# A minibinder against the signal recognition particle 19 kDa protein

The target was the signal recognition particle 19 kDa protein from Methanocorpusculaceae.

Target sequence: MAIRFLYPCYFDASLTRSEGRRVAMSLAVSAPNMAMISRAAKVCGVSVLDEERDAHHPAQWYKAGGRIRVEYAGSKEDLLRSVAGKLGGK

Starting binder sequence: SMREKVRAGRIAFNNFLVEFNHDVDDMTEGDIDEERRWMLSHLRINMDALLRAAGGDGRYAPLLDEAREIIRDTIRRFEERVAIWRARQ

Computed backbone of the complex, before any changes:
């Protein structure tokens, strides 16, 4: 089990990778927010330890877009892919 | 305001470092090199944005100095964590 942080920008179809997107465009979604990624993580069976509303990511540094803190046994890349799948399938 | 922009930068890069501290144990040296390049690029983007917003106005000199300290501190903390990772290889 490892502590992982996820930001909404990681999943945002309107962003380039340099703007903060981390998943492939085929997995990205429109206008993700912290609540959406928190729900997606929970649907994946991932333990959401905290929702941090005031978190800023450097790629979106003016913006308090928030982040979630989760506990996950797998790789960061597997986590991102799993959460993205549940954002799209909601 | 310029102060809010500097504060946002401080928060954002501290968040980046906390995340890196948790992610680095799964990284290769190549992954770390990529992360370093990404970090340095965004530190530069942030500094360039602050310089443009200041517009050469000397009243902002203390805030720009604070931004430079944030950059220096971020790089130092990143490389300290990399040193820990390297010692464990």

Every structure and effect described here was predicted by computation, and none rests on a binding measurement.

## Glu19 on the first helix

The first mutant carried the swap Glu19→Phe and was expected to be a much weaker binder than its parent, the starting design. The binder's Glu19 had rested against target Phe5, hydrogen-bonded to Tyr10 and formed a salt bridge with Lys76. With phenylalanine there, the binder could not be placed reliably on the target. A bulky ring with no hydrogen-bonding group probably suited this partly polar site poorly.

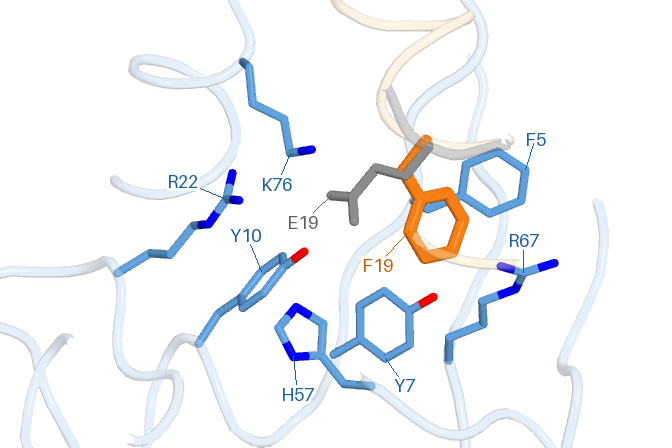
Glu19→Phe laid onto the parent's pose, with the old side chain in gray, the new one in orange and target residues, including Phe5, Tyr10 and Lys76, in blue. These views use one predicted model apiece and draw its polar contacts as dashes; a bond that most other predictions lack is treated as absent in the text.

Glu19→Ala, also made in the starting design, was predicted to be deleterious, though less severely. Alanine still touched target Phe5, and the binder's Asn15 gained a backbone hydrogen bond to target Arg67, but the links to Tyr10 and Lys76 were gone. Nonpolar contact alone apparently could not replace them, and Glu19 stayed.

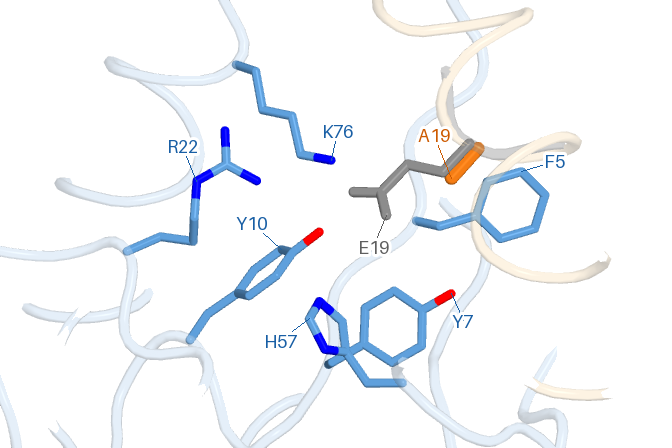
Glu19→Ala among target residues that include Phe5, Tyr10 and Lys76.

## Contacts with target Ser18, Trp61 and Lys76

On the binder's second helix, Ile45→Arg was expected to enhance affinity greatly. Isoleucine had made no lasting contact with the target, whereas arginine formed a hydrogen bond to target Ser18. Its long side chain, tipped with hydrogen-bond donors, presumably reached a polar partner that a shorter hydrocarbon could not use. This mutant became the parent.

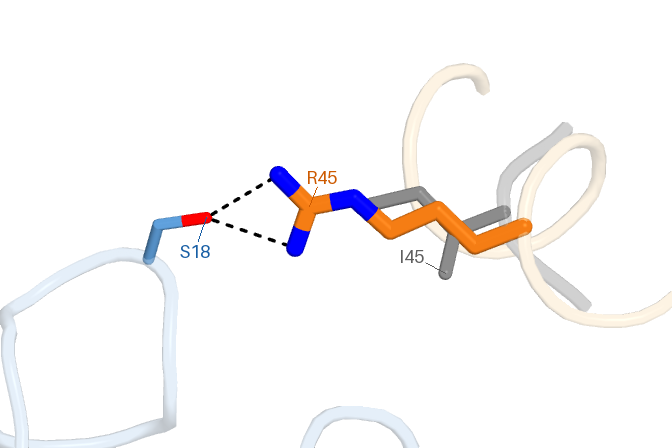
Ile45→Arg beside target Ser18.

The mutant with Lys5→Val, near the start of the first helix, was inferior to the new parent by the score. Both side chains lay against target Trp61 and Tyr62, so the contacts did not explain the difference. Valine's branched side chain is generally less comfortable in a helix, which may have contributed. Lys5 was retained.

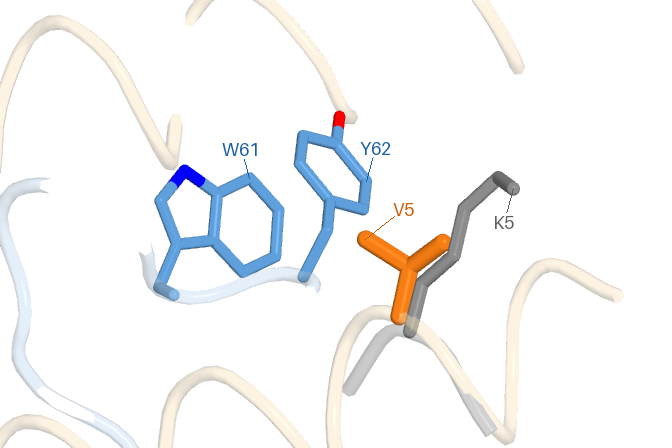
Lys5→Val with target Trp61 and Tyr62.

Glu19→Lys was expected to reduce affinity sharply. In this parent, Glu19 formed salt bridges with both Arg22 and Lys76 of the target, in addition to its contacts with Phe5 and Tyr10. The mutant yielded no dependable model of the complex. Reversing the charge would have put a cation beside basic target residues, making repulsion a likely cause, and the swap was set aside.

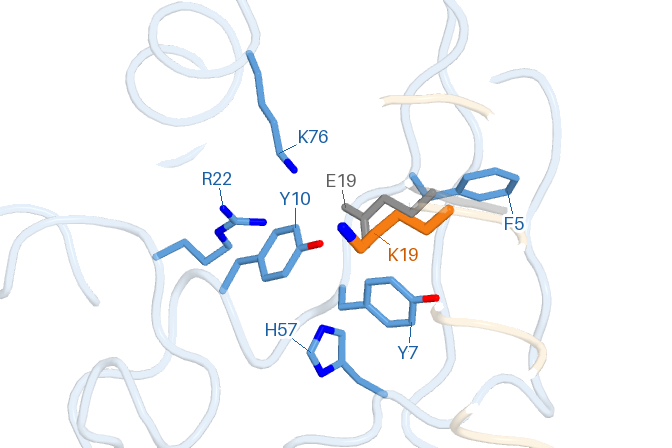
Glu19→Lys near target Phe5, Tyr10, Arg22 and Lys76.

## The target loop from His56 to Trp61

Asn46→Trp, on the second helix, was predicted to be beneficial. The parent's asparagine only grazed target Trp61, while the new tryptophan settled against it. Nearby, the binder's Ala49 also came into contact with Trp61, and its His42 with target Pro58. A broad aromatic side chain probably covered this nonpolar part of the loop better than a small amide had. Trp46 joined Arg45 in the parent.

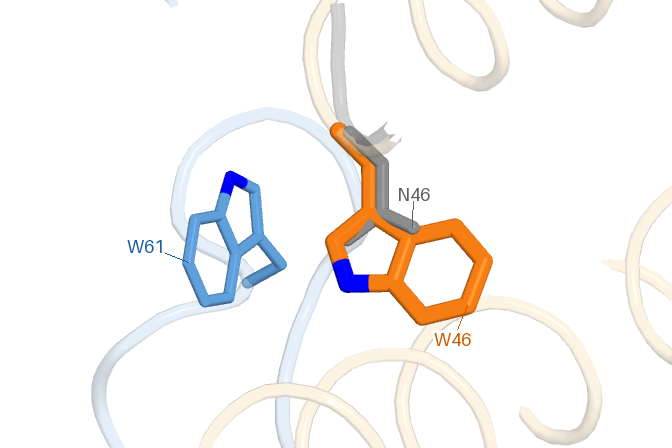
Asn46→Trp next to target Trp61.

Back on the first helix, Ala8→Leu was predicted to be neutral. Alanine had touched only target Trp61, and leucine reached His56 and Tyr62 as well. Elsewhere, the binder's Asn15 and Arg45 gained hydrogen bonds, but the losses included the contacts of its His22 with target Phe5 and its His42 with target Pro58. These changes may have offset one another, and the parent kept Ala8.

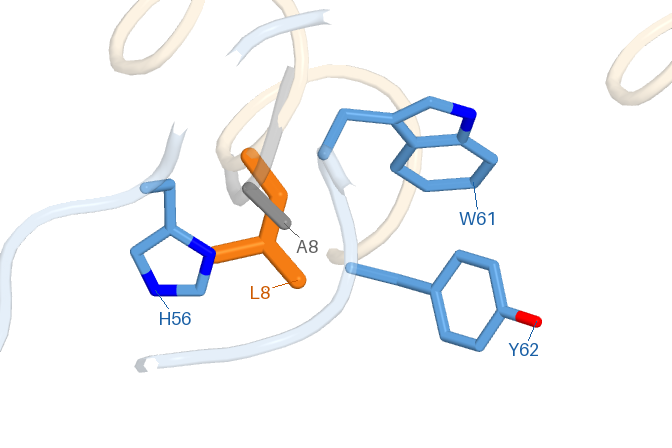
Ala8→Leu with target His56, Trp61 and Tyr62.

With Trp46→Lys, the design was expected to be a far weaker binder. Lysine still lay against target Trp61, but the binder's Lys5 and Ala8 lost touch with that ring, and its His42 with target Pro58. New contacts from Lys5 to target Tyr62 and from Asn15 to target Arg67 did not compensate. Taken with the asparagine comparison, this suggested that a large ring at position 46 supported the surrounding packing, and Trp46 remained.

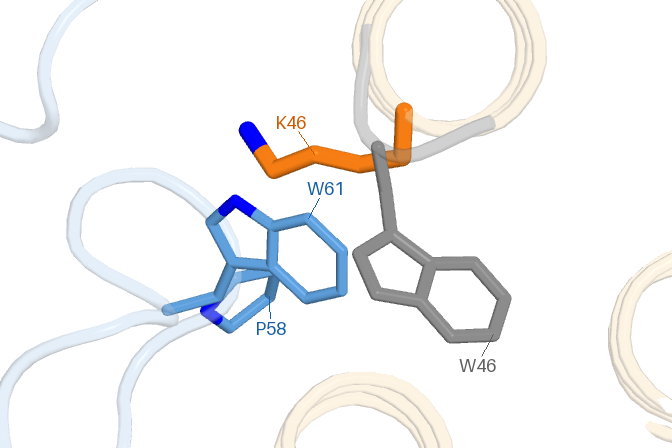
Trp46→Lys beside target Pro58 and Trp61.

Ala12→Val was predicted to be strongly deleterious. The binder's Ala12 had nestled among target His56, Pro58 and Trp61, and the valine mutant had no trustworthy bound arrangement. The loop probably left room for a methyl group and little more, so that even a modest branch could have held the first helix away from it. The parent was unchanged.

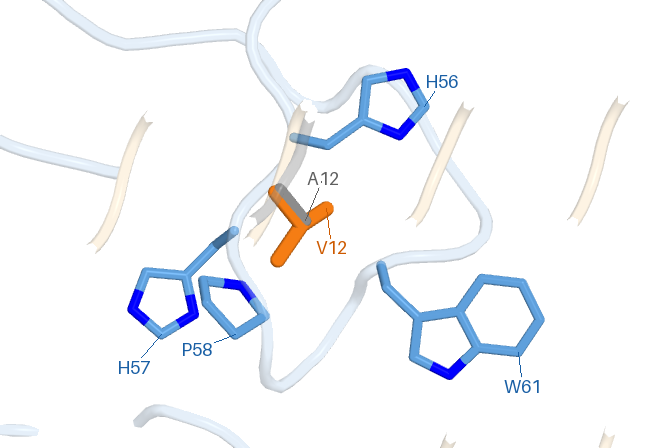
Ala12→Val laid onto the parent's pose, with target His56, His57, Pro58 and Trp61.

## Along the binding face of the first helix

The Glu19→Leu mutant was far inferior by the score and was not carried forward. The parent's glutamate had engaged target Phe5, Tyr10, Arg22 and Lys76, whereas the mutant's position on the target was uncertain. Leucine is close to glutamate in size but cannot accept a hydrogen bond. As with phenylalanine, nonpolar bulk beside polar target groups seemed to cost more than trimming the side chain to alanine.

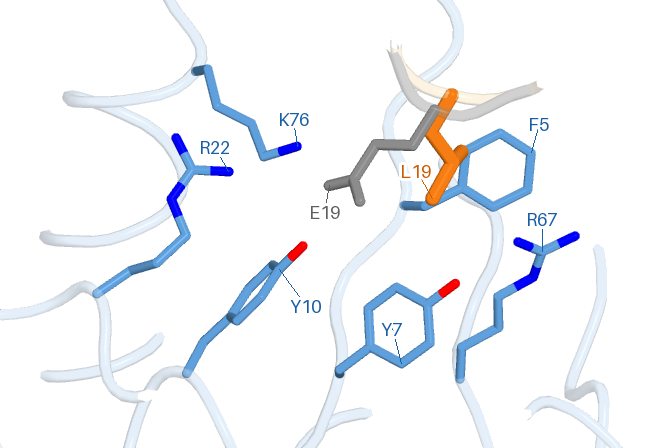
Glu19→Leu superimposed on the parent's pose, near target Phe5, Tyr10, Arg22 and Lys76.

Gly9→Trp was expected to reduce affinity greatly. Glycine had only brushed target Trp61, and tryptophan made fuller contact with it. However, the binder's Ala49 parted from Trp61 and its His42 from target Pro58, while its Asn15 exchanged packing against target Arg67 for a hydrogen bond. Another large ring near Trp61 may have crowded out the contacts that had arrived with Trp46. Gly9 was kept.

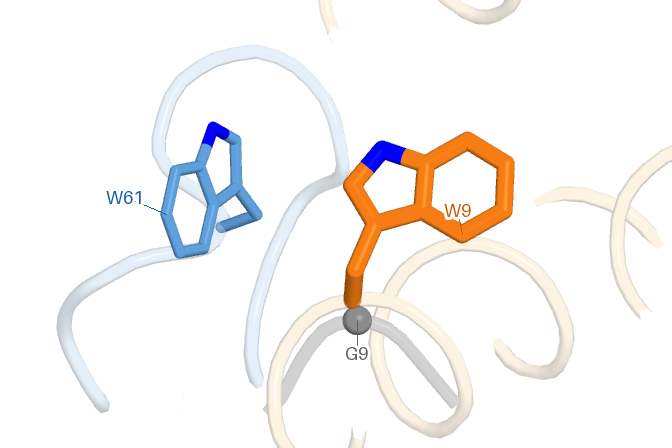
Gly9→Trp alongside target Trp61.

Asp23→Glu, which preserved the charge and added one methylene group, was predicted to be highly deleterious. Aspartate had formed salt bridges with both Arg4 and Lys76 of the target. Glutamate held on to Lys76 but lost Arg4. The shorter side chain apparently placed its carboxylate where both partners could share it, and it stayed in the parent.

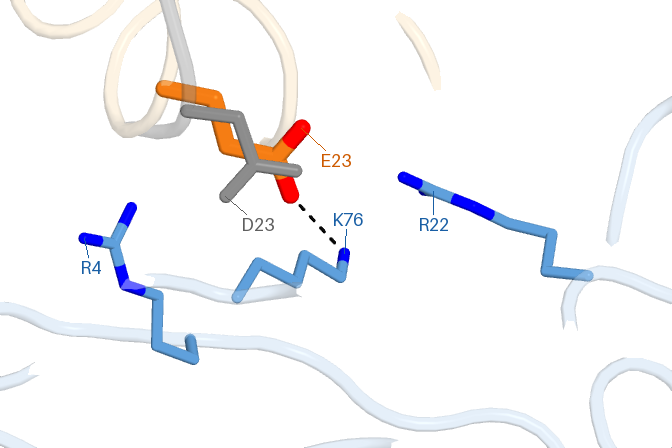
Asp23→Glu with target Arg4, Arg22 and Lys76.

## The second helix near target Arg17 and Ser18

Glu34→Asp was expected to leave affinity about the same. Neither acid made a persistent contact with the target, which probably explains why side-chain length mattered so much less here than at position 23. The parent retained Glu34.

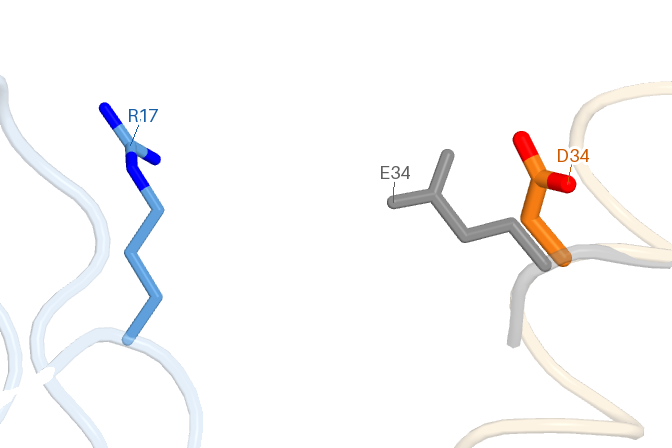
Glu34→Asp shown with target Arg17.

One helical turn along, Trp38→Met gave a mutant that was superior by the score. Tryptophan had leaned on target His57, Pro58 and Ala59, while methionine lay against Ser18 instead. The binder's Asn15 gained contact with target Ala55 and a backbone hydrogen bond to Arg67. Against that, binder Ala12 lost target Pro58, and Glu19 lost its salt bridge to target Arg22. Arg45 gave up a hydrogen bond to Ser18, although it was bonded to that residue's backbone in the resulting model.

So mixed a set of changes did not clearly account for the gain. One possibility is that the slimmer, more flexible methionine let the helices sit more comfortably on the target. Met38 was carried forward with Arg45 and Trp46.

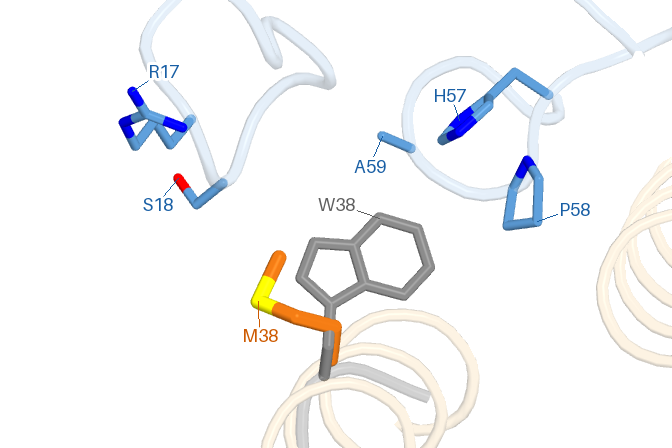
Trp38→Met with target Arg17, Ser18, His57, Pro58 and Ala59.

## Around target Phe5

In this parent, Glu19→Asn was predicted to be neutral. Asparagine kept the contact with target Phe5 and replaced the salt bridge to Lys76 with a hydrogen bond, while the bond to Tyr10 disappeared. Set beside the other swaps at position 19, this suggested that a polar partner for Lys76 mattered more than a full negative charge, although those swaps had been made in different parents. Glu19 was left in place.

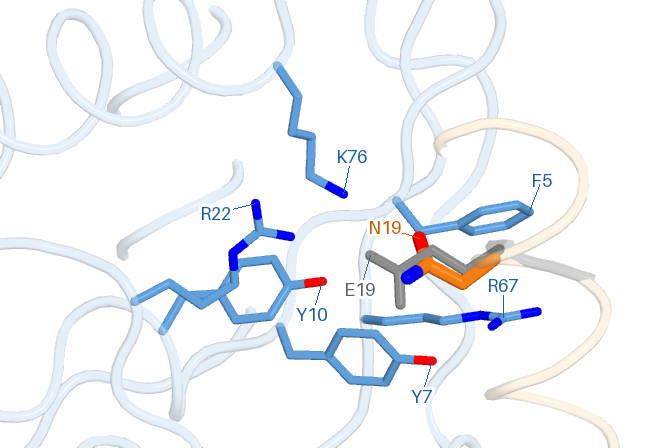
Glu19→Asn among target residues that include Phe5, Tyr10 and Lys76.

The His22→Asp mutant was expected to be a much weaker binder. Histidine had lain across Ile3 and Phe5 on a target strand and made a backbone hydrogen bond with Arg4. Aspartate retained only the contact with Ile3. A short, charged side chain was probably a poor substitute for a ring over this nonpolar patch, and His22 was kept.

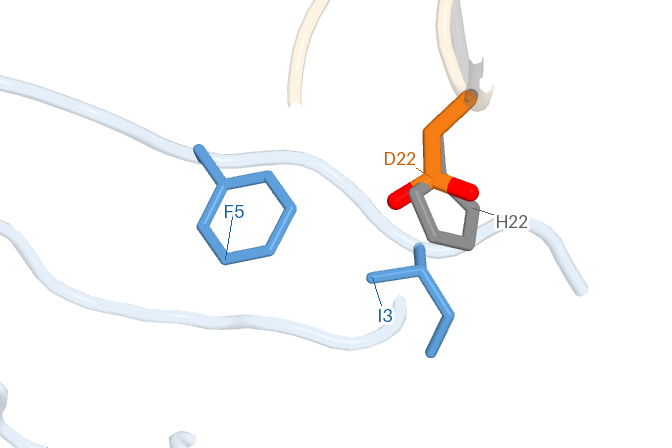
His22→Asp beside target Ile3 and Phe5.

## The interface as a whole

The best design overall combined Trp38→Met, Ile45→Arg and Asn46→Trp, all on the second helix. It was far superior to the starting design by the score, and its interface was modelled with confidence.

Final binder sequence: SMREKVRAGRIAFNNFLVEFNHDVDDMTEGDIDEERRMMLSHLRRWMDALLRAAGGDGRYAPLLDEAREIIRDTIRRFEERVAIWRARQ

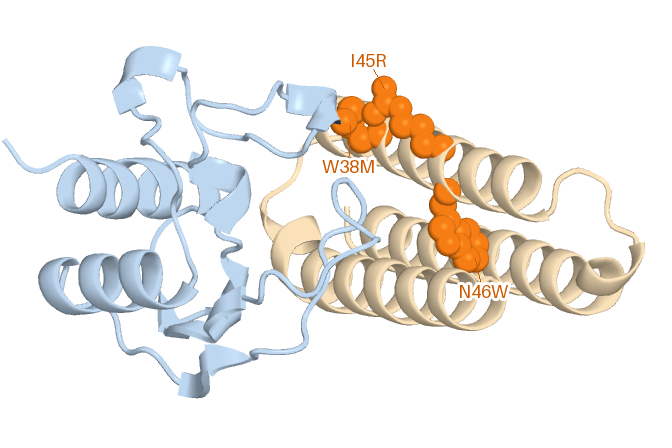
The whole final complex, with the target in pale blue, the binder in pale orange and the side chains that differ from the start as orange spheres.

On the binder's first helix, the predictions favored a close match of shape and polarity. Position 19 was best served by glutamate or asparagine, either of which could engage target Lys76 while touching Phe5. Histidine at 22 covered target Ile3 and Phe5, and aspartate at 23 had the length to pair with both Arg4 and Lys76. Facing the target's loop, small residues were preferred at 9 and 12 and lysine over valine at 5, while position 8 accepted alanine or leucine.

On the second helix, the predictions favored tryptophan at 46 against target Trp61, together with a flexible methionine at 38 and a hydrogen-bonding arginine at 45 near target Ser18. Position 34 took either acid.

The swaps to avoid, by the same predictions, were nonpolar or positive residues at 19, aspartate at 22, a longer acid at 23, added bulk at 9 or 12, and loss of the ring at 46. Extra contact with the target's loop appeared to pay only when the neighboring binder residues kept their own.